# Reading a nanobody interface on an HscB homolog

The surface this nanobody covers is mostly helical, with a connecting loop and the start of the chain at its edges. It belongs to a co-chaperone protein HscB homolog from a Saprospiraceae bacterium. Every structure and binding outcome here comes from computer prediction, with nothing measured in the lab.

Target: MNYFELFEIPVSFELDTVELKRKYYVLSKTFHPDRFTLKSETEQLLALNQSTEINKAYRTLKERQSRIRYILELKGVIFVEGQEKVPQDFLMEMMEINESLMELKLDPEPSSIRRIEKQIEEIETSLGKEISAVMELIDLDNPDESKLELVKIYYLKTKYLQRLRENLFN

Starting nanobody: EVQLVESGGGLVQAGESLRLSCAASGSNEPFLIMGWYRQPPGKQREGVAAISLLGTTEYAESVKGRFAISKANAKNTVYLQMNSLRPEDTAVYYCKVLGLSGDYWGQGTQVTVSS

The predicted pose of the binder on its target:
């Protein structure tokens, strides 16, 4: 049973996070430890483990990046930790931002921080618009591998941009 | 109304195996927890094994490695495979499910293990 089946929602890259939170709250209350204080040790341990899985499922699905990765893995896309790379042309596009980040570490100015953050946001928005069209074309019951690969590349690019943003504020 | 029917009990010799089944009827809803309890002669009812909606299992220490719980969701059925049976496993075995409106119990099936 996957996390979407747990919450009785369809597998989708976009979902109603308000409805997800409502379903999470219902399941979390159902398996709350207070309900099991008078049950057997076996039932108490099972309820604790089930509650842990419900929390993990919610944290995974509520955040867009982790939800996308979860769907890709669910559909057979493989991630090899430490070996996944963004395309070379994307790295070339990021050269100006990386140079600006290096300069910022030597001379931190608030206006430079805001400018670089705006550049990252603009790239994130552009990538999001592009991938939305691809995601709308994917039949997740019978997904096209080439389209899933485009979503994987999008995920890797957004992870790269997130790391740049973290460097901006450190 | 939810009805639970256990089957598969009987008389066996020590070291043999039995498989219990519990079929639930009267509801299309998935059960959150399905499990087995037993009441040995002259003793209190005790938990044996349970399985969650997600397939997570828990066992009493006395049966770990010998008993295996499983389910068939399409049939609303839970199974208990009991291997390497001992005389101490002699008990009435009860199916239990946790539904939305509370706990439901089967009527019990006798398991007797002779030496």
């Amino acid at each position: 049973m996957n996390y979407f089946e747990l919450f009785e929602i369809p597998v989708s890259f976009e979902l109603d996070t308000v409805e997800l939170k409502r379903k999470y709250y219902v399941l979390s209350k159902t398996f709350h430890p207070d309900r099991f204080t008078l049950k057997s040790e076996t039932e108490q341990l099972l309820a604790l483990n089930q509650s842990t899985e419900i929390n993990k499922a919610y944290r995974t699905l509520k955040e867009r990046q982790s939800r996308i990765r979860y769907i890709l893995e669910l559909k057979g896309v493989i991630f090899v930790e430490g070996q996944e790379k963004v395309p070379q042309d994307f790295l070339m596009e990021m050269m100006e931002i990386n140079e600006s980040l290096m300069e910022l570490k030597l001379d931190p100015e608030p206006s430079s921080i805001r400018r670089i953050e705006k550049q990252i946001e603009e790239i994130e928005t552009s990538l999001g618009k592009e991938i939305s069209a691809v995601m709308e074309l994917i039949d997740l019951d019978n997904p096209d591998e080439s389209k899933l690969e485009l979503v994987k590349i999008y995920y890797l690019k957004t992870k790269y941009l997130q790391r740049l943003r973290e460097n901006l504020f450190n | 109304e939810v009805q639970l029917v256990e089957s598969g009990g009987g008389l066996v010799q020590a070291g043999e195996s039995l498989r219990l089944s519990c079929a639930a009827s009267g509801s299309n809803e998935p059960f959150l927890i399905m499990g087995w309890y037993r009441q040995p002669p002259g003793k209190q009812r005790e938990g044996v094994a349970a399985i969650s909606l997600l397939g997570t299992t828990e066992y009493a220490e006395s049966v770990k490695g010998r008993f295996a719980i499983s389910k068939a969701n399409a049939k609303n059925t839970v199974y208990l495979q009991m291997n390497s049976l001992r005389p101490e496993d002699t008990a009435v075995y009860y199916c239990k499910v946790l539904g939305l409106s509370g706990d439901y119990w089967g009527q019990g099936t006798q398991v007797t293990v002779s030496s």

Residues are numbered sequentially along each chain, without an antibody numbering scheme. Each trial alters the best design so far, called the parent, and all changes are in the binder.

## CDR2 and the neighbouring loops

Q: Binder Glu58 lies against target Thr42, Leu45 and Leu46 and hydrogen-bonds to Asn49, while binder Asp103 forms a salt bridge with target Lys39. What do E58R and D103L do?

A: They are predicted to impair binding, and the variant has no reliable pose. Leucine cannot keep the salt bridge, and arginine reverses a charge, so either could be responsible.

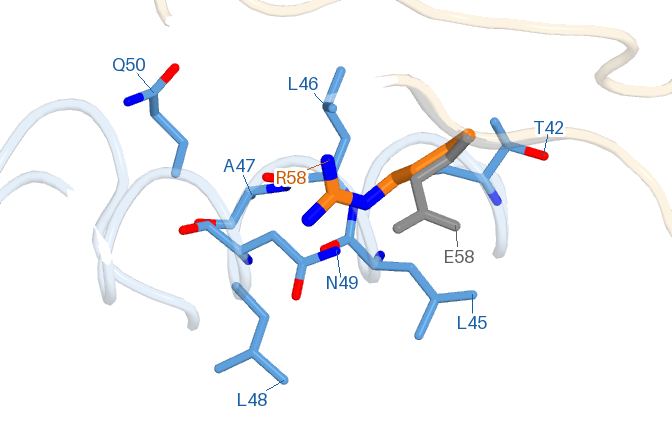
E58R near target Leu46 and Asn49, with the variant laid onto the parent's pose (old side chain gray, new orange, target blue). In every panel, a dashed line is a polar contact in that particular model; only those that persist from model to model count as bonds in the text.

Q: Binder Ser52 touches target Leu46 and hydrogen-bonds to Gln50, and binder Leu98 rests on target Phe36. How do S52Y and L98A fare?

A: The modelled interaction gets weaker, with no dependable placement. Tyrosine may crowd a small site, while alanine offers little to pack with.

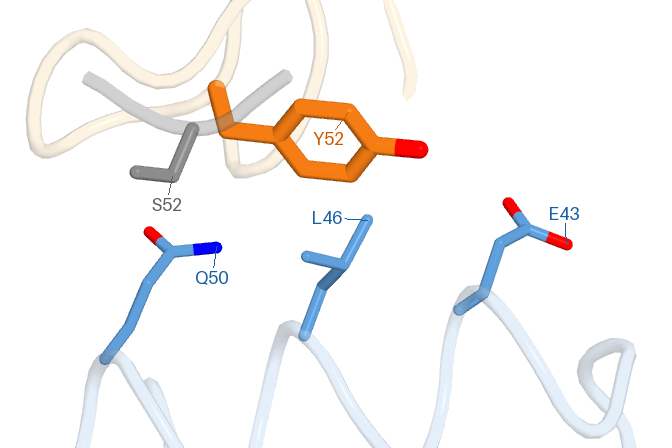
S52Y beside target Glu43, Leu46 and Gln50.

Q: Binder Ile51 and Tyr59 only graze target Leu46 and Thr42, respectively. What if I51D and Y59L accompany S52A, at the serine bonded to Gln50?

A: The variant is predicted to bind more weakly, and its position is uncertain. Alanine lacks the hydroxyl, and aspartate may disturb the nanobody's core, where Ile51 usually points.

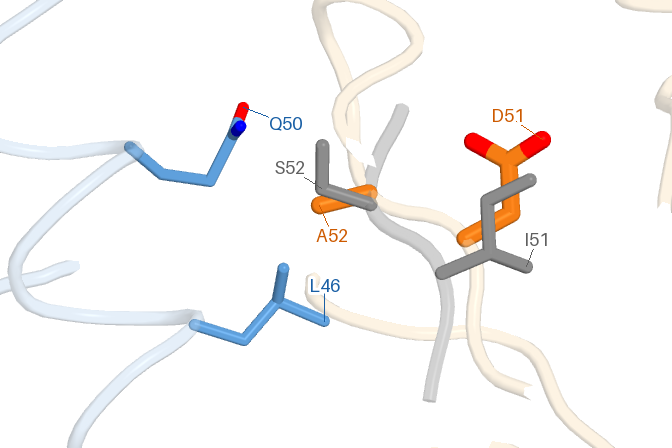
S52A and I51D near target Leu46 and Gln50.

## CDR1 and CDR3

Q: Binder Leu32 meets target Thr30 and Phe31, and binder Leu98 meets target Phe36. What happens with L32F and L98F?

A: The pair is predicted to impair binding, and no convincing pose emerges. Aromatic rings can pack well together, but one or both may be too bulky here.

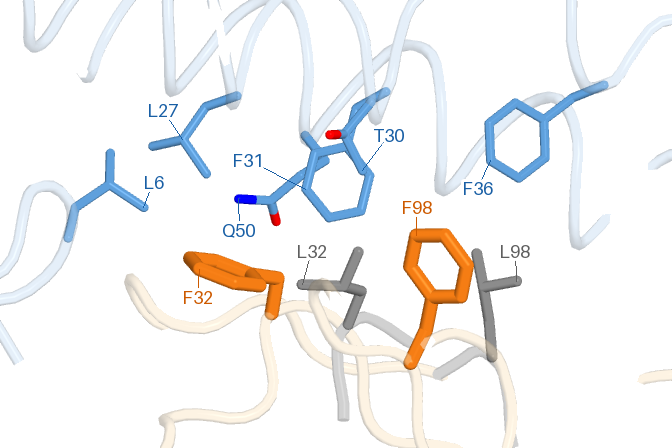
L32F and L98F near target Thr30, Phe31 and Phe36.

Q: Binder Leu98 rests on target Phe36, whereas binder Leu100 has no lasting contact. What about L98V with L100Q?

A: The modelled interaction gets stronger, and this becomes the parent. Val98 brushes target Lys39 and Glu43, and Gln100 brushes Arg35. Elsewhere, binder Leu54 gains target Leu27 and binder Lys96 packs against Glu43, though binder Asp103 also nears that acid. A smaller residue at 98 and a polar one at 100 may let the binder settle differently.

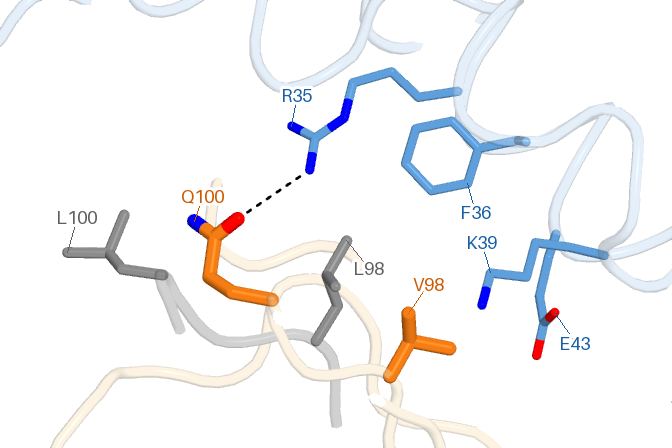
L98V and L100Q near target Arg35, Phe36, Lys39 and Glu43.

## Around the target's Gln50

Q: Binder Ser52 now touches target Phe31 as well as Leu46 and Gln50, and binder Leu53 skims Phe31. What follows from S52F and L53R?

A: This variant is predicted to bind far more weakly and cannot be placed with confidence. Like tyrosine, phenylalanine may overfill position 52, and arginine brings charge toward a hydrophobic patch.

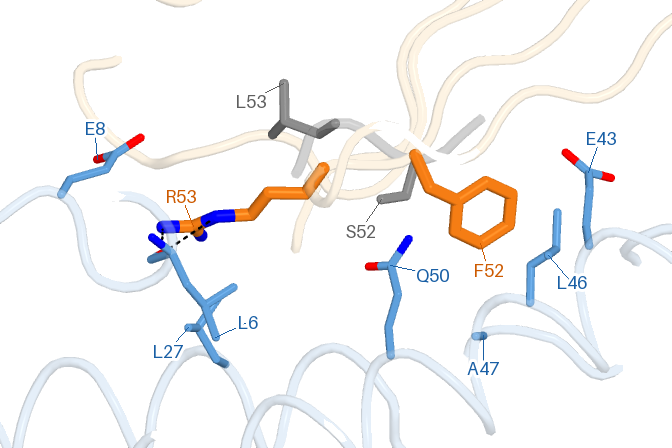
S52F and L53R near target Leu27, Leu46 and Gln50.

Q: Binder Thr57 lightly touches target Leu46, and binder Val98 lightly touches Lys39 and Glu43. How does the parent respond to T57F and V98Y?

A: The modelled interaction gets weaker. Tyr98 hydrogen-bonds to target Arg35 and packs against Phe36 and Lys39, while Phe57 adds nothing. However, binder Ile33 and Lys96 lose packing on Glu43, and binder Thr56 loses Leu46. The large ring may win its contacts by displacing its neighbours.

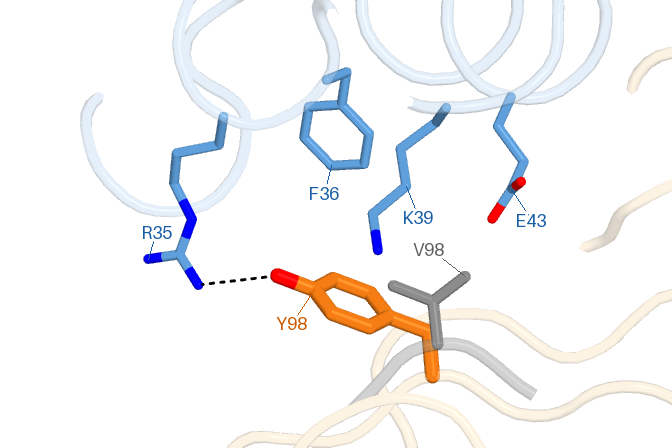
V98Y among target Arg35, Phe36, Lys39 and Glu43.

Q: Binder Leu54 contacts target Leu27, Phe31, Gln50 and Ile54. Binder Thr56 contacts target Leu46 and Asn49 and hydrogen-bonds to Gln50. What do L54F and T56M bring?

A: They are predicted to improve binding, and both are carried forward. Phe54 gives up target Ile54 but adds Met1 and Leu6. Met56 lies along Asn49, Gln50 and Glu53 without the hydrogen bond. Broader packing by both side chains plausibly outweighs that loss.

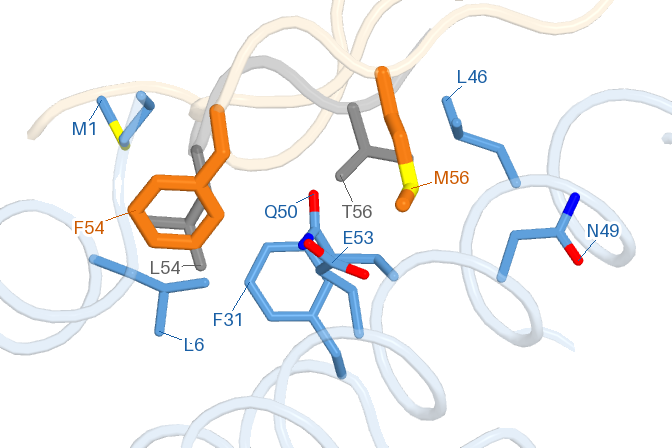
L54F and T56M near target Met1, Leu6, Phe31, Gln50 and Glu53.

## Around the target's Leu46

Q: Binder Ile33 packs against target Phe36 and Leu46, while binder Glu58 lies on Leu45 and Leu46 and bonds to Asn49. What is the effect of I33T and E58T?

A: The modelled interaction gets much weaker, leaving no trustworthy pose. Both side chains shrink, probably uncovering hydrophobic surface around Leu46.

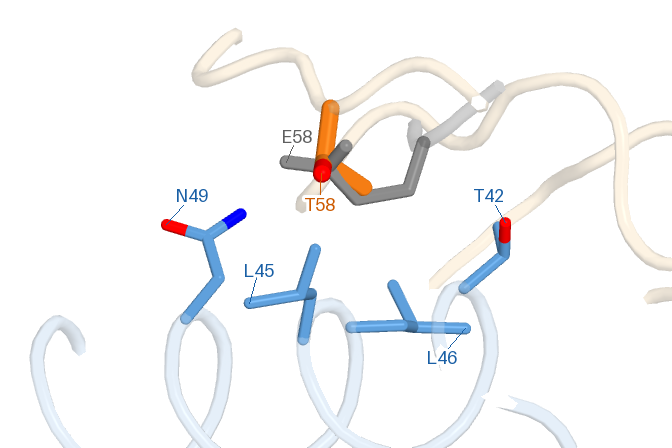
E58T near target Thr42, Leu45, Leu46 and Asn49.

Q: Binder Ile33 and Ser52 share target Leu46, and binder Tyr59 grazes Thr42. Where do I33R, S52K and Y59S lead?

A: The design is predicted to bind far more weakly, and it adopts a different pose. Lys52 touches target Glu8, while Arg33 and Ser59 hold no steady contacts. Two long, charged side chains probably cannot be buried against the original patch.

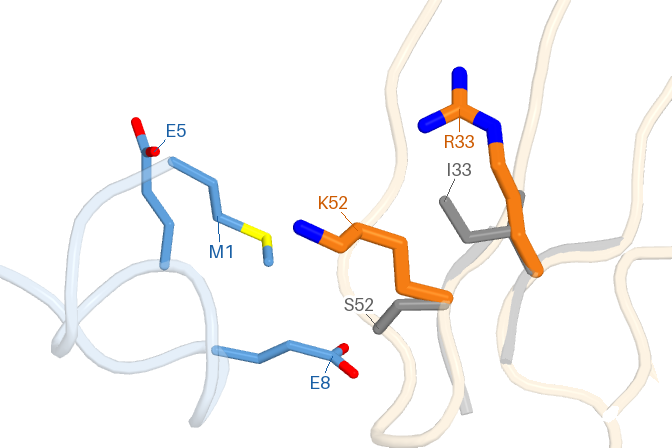
S52K and I33R with target Met1, Glu5 and Glu8, the parent laid onto the variant's pose.

## The helix face and the target's Lys39

Q: Binder Met56 runs along target Asn49, Gln50 and Glu53, and binder Val98 now leans on Lys39. What comes of M56T and V98E?

A: The changes are predicted to impair binding. Thr56 regains its hydrogen bond but touches only Gln50. Glu98 pairs with Lys39 yet sits near target Glu43, and binder Leu32, Tyr37 and Lys96 each lose packing. Repulsion and reduced coverage may outweigh the new polar bonds.

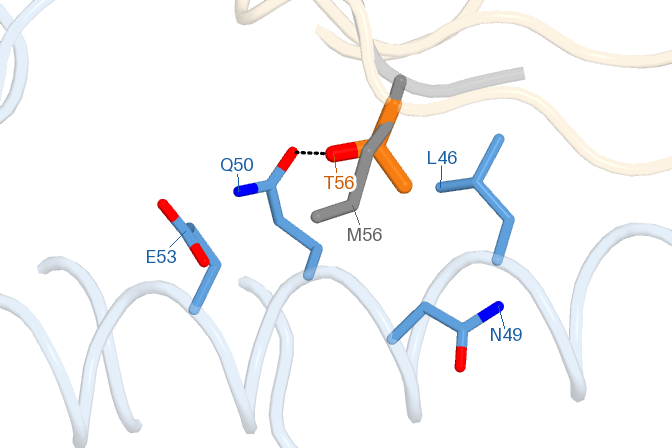
M56T beside target Leu46, Asn49, Gln50 and Glu53.

Q: Binder Ser52 touches target Leu46 and bonds to Gln50, and binder Tyr59 grazes Thr42. Binder Lys96 pairs with target Glu43 but lies near Lys39. What do S52T, Y59H and K96D do together?

A: The variant is predicted to bind more tightly and becomes the parent. Thr52 keeps its hydrogen bond and adds packing on Phe31 and Gln50, while His59 still only grazes Thr42. Asp96 swaps partners, pairing with Lys39 while lying near Glu43. Binder Tyr37 and Glu58 lose hydrogen bonds to Ser40 and Asn49, respectively. Extra packing or the new charge pairing could explain the gain.

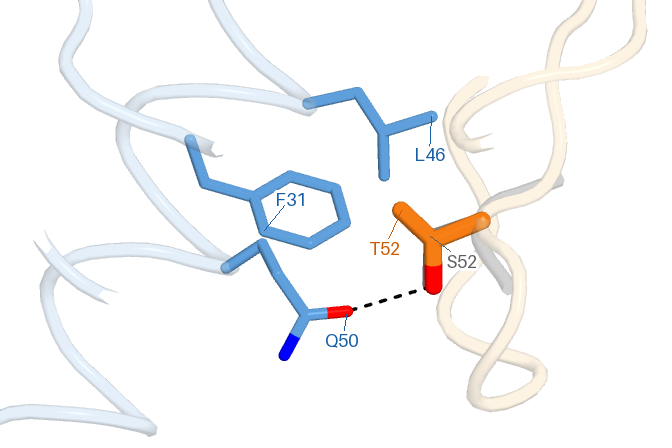
S52T beside target Phe31, Leu46 and Gln50.

Q: Binder Leu32 sits on target Thr30 and Phe31, and binder Asp103 forms its salt bridge with Lys39. How do L32V and D103P turn out?

A: The modelled interaction gets much weaker. Val32 keeps both contacts, but Pro103 hardly reaches Lys39, and binder Gln100 loses a backbone hydrogen bond to target Arg35. Proline removes the charge and may distort CDR3.

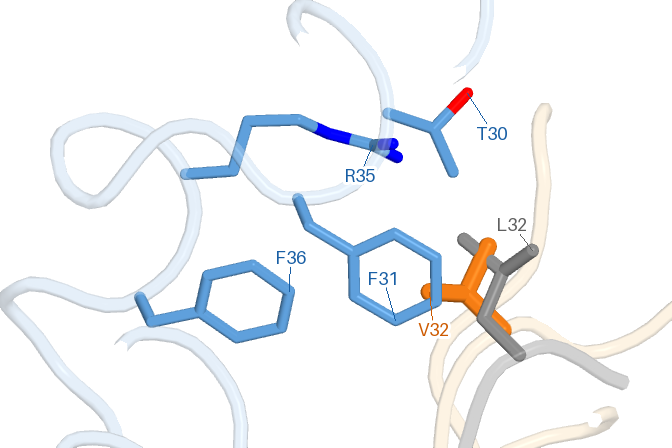
L32V near target Thr30, Phe31, Arg35 and Phe36.

## Beside the target's Phe31

Q: Binder Leu32 and Thr52 both touch target Phe31, and Thr52 also meets Leu46 and Gln50. What if L32V is paired with T52S?

A: Predicted binding is about the same, so the parent stays. Val32 retains its partners, and Ser52 loses Phe31 but keeps the bond to Gln50. This points to D103P as the culprit in the previous trial, and suggests that threonine's extra methyl matters little.

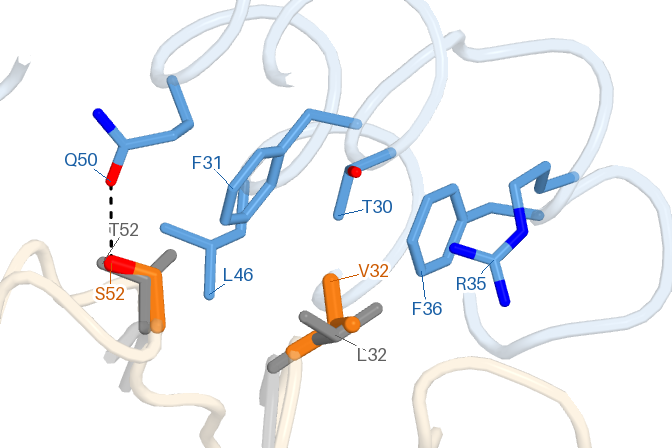
T52S and L32V near target Thr30, Phe31, Leu46 and Gln50.

Q: Binder Thr52 hydrogen-bonds to target Gln50, and binder Asp103 pairs with Lys39. What happens with T52P and D103L?

A: The design is predicted to bind far more weakly, with no credible pose. Neither side chain can make its predecessor's polar bond, and proline may also bend CDR2.

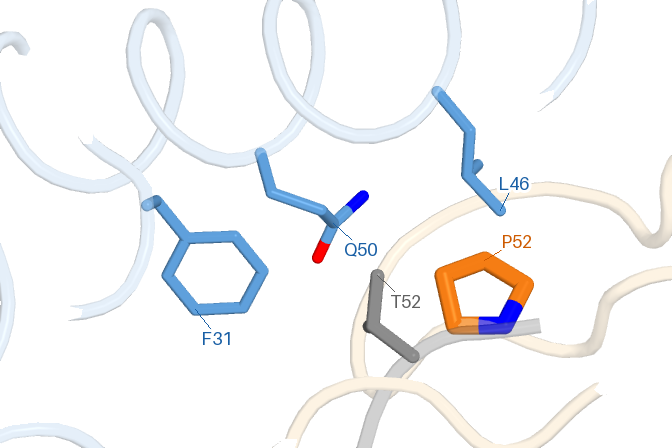
T52P beside target Phe31, Leu46 and Gln50.

Q: Binder Ile51 skims target Leu46, while binder Phe54 covers Met1, Leu6, Leu27, Phe31 and Gln50. How do I51M and F54H fare?

A: They are predicted to impair binding. Met51 remains marginal, and His54 loses Leu27. The smaller, more polar ring probably suits this hydrophobic patch less well.

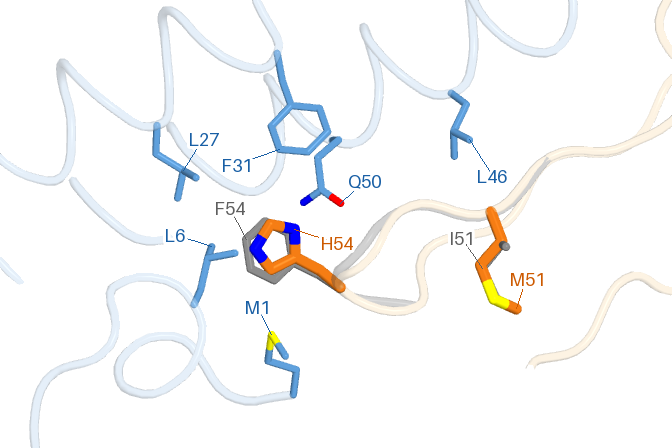
F54H and I51M near target Leu6, Leu27, Phe31 and Leu46.

## The whole interface

The best design carries S52T, L54F, T56M, Y59H, K96D, L98V and L100Q. It is predicted to bind far more tightly than the start, with moderate confidence in the modelled interface.

Best design: EVQLVESGGGLVQAGESLRLSCAASGSNEPFLIMGWYRQPPGKQREGVAAITLFGMTEHAESVKGRFAISKANAKNTVYLQMNSLRPEDTAVYYCDVVGQSGDYWGQGTQVTVSS

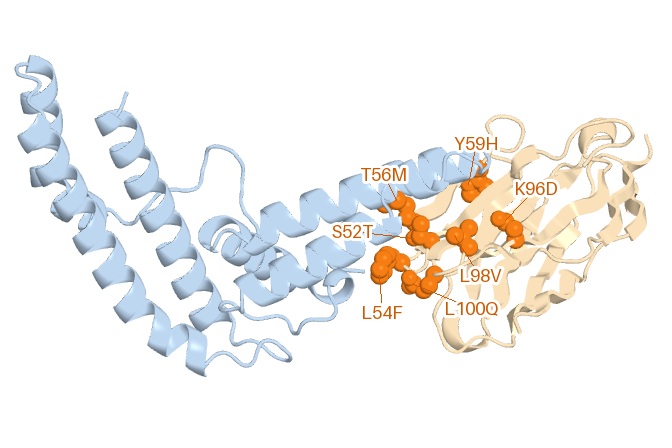
The whole final complex, with the target pale blue, the binder pale orange and changed side chains as orange spheres.

Because changes always come in groups, advice on single positions is inference. The predictions favor hydrophobic cover for the target's Leu27, Phe31, Phe36 and Leu46, supplied by binder Ile33, Phe54 and leucine or valine at 32. Along the neighbouring helix, they favor long side chains such as binder Met56 and Glu58, and a small hydroxyl-bearing residue at 52 to bond with target Gln50.

At the loop, they favor acidic binder residues at 103 and possibly 96, facing target Lys39. Binder Val98 and Gln100 lie near target Phe36 and Arg35, while framework Tyr37 meets Ser40 and Glu43.

The predictions argue against bulk, charge or proline at binder position 52, polar replacements at 33, aromatic rings or glutamate at 98, and loss of the acid at 103.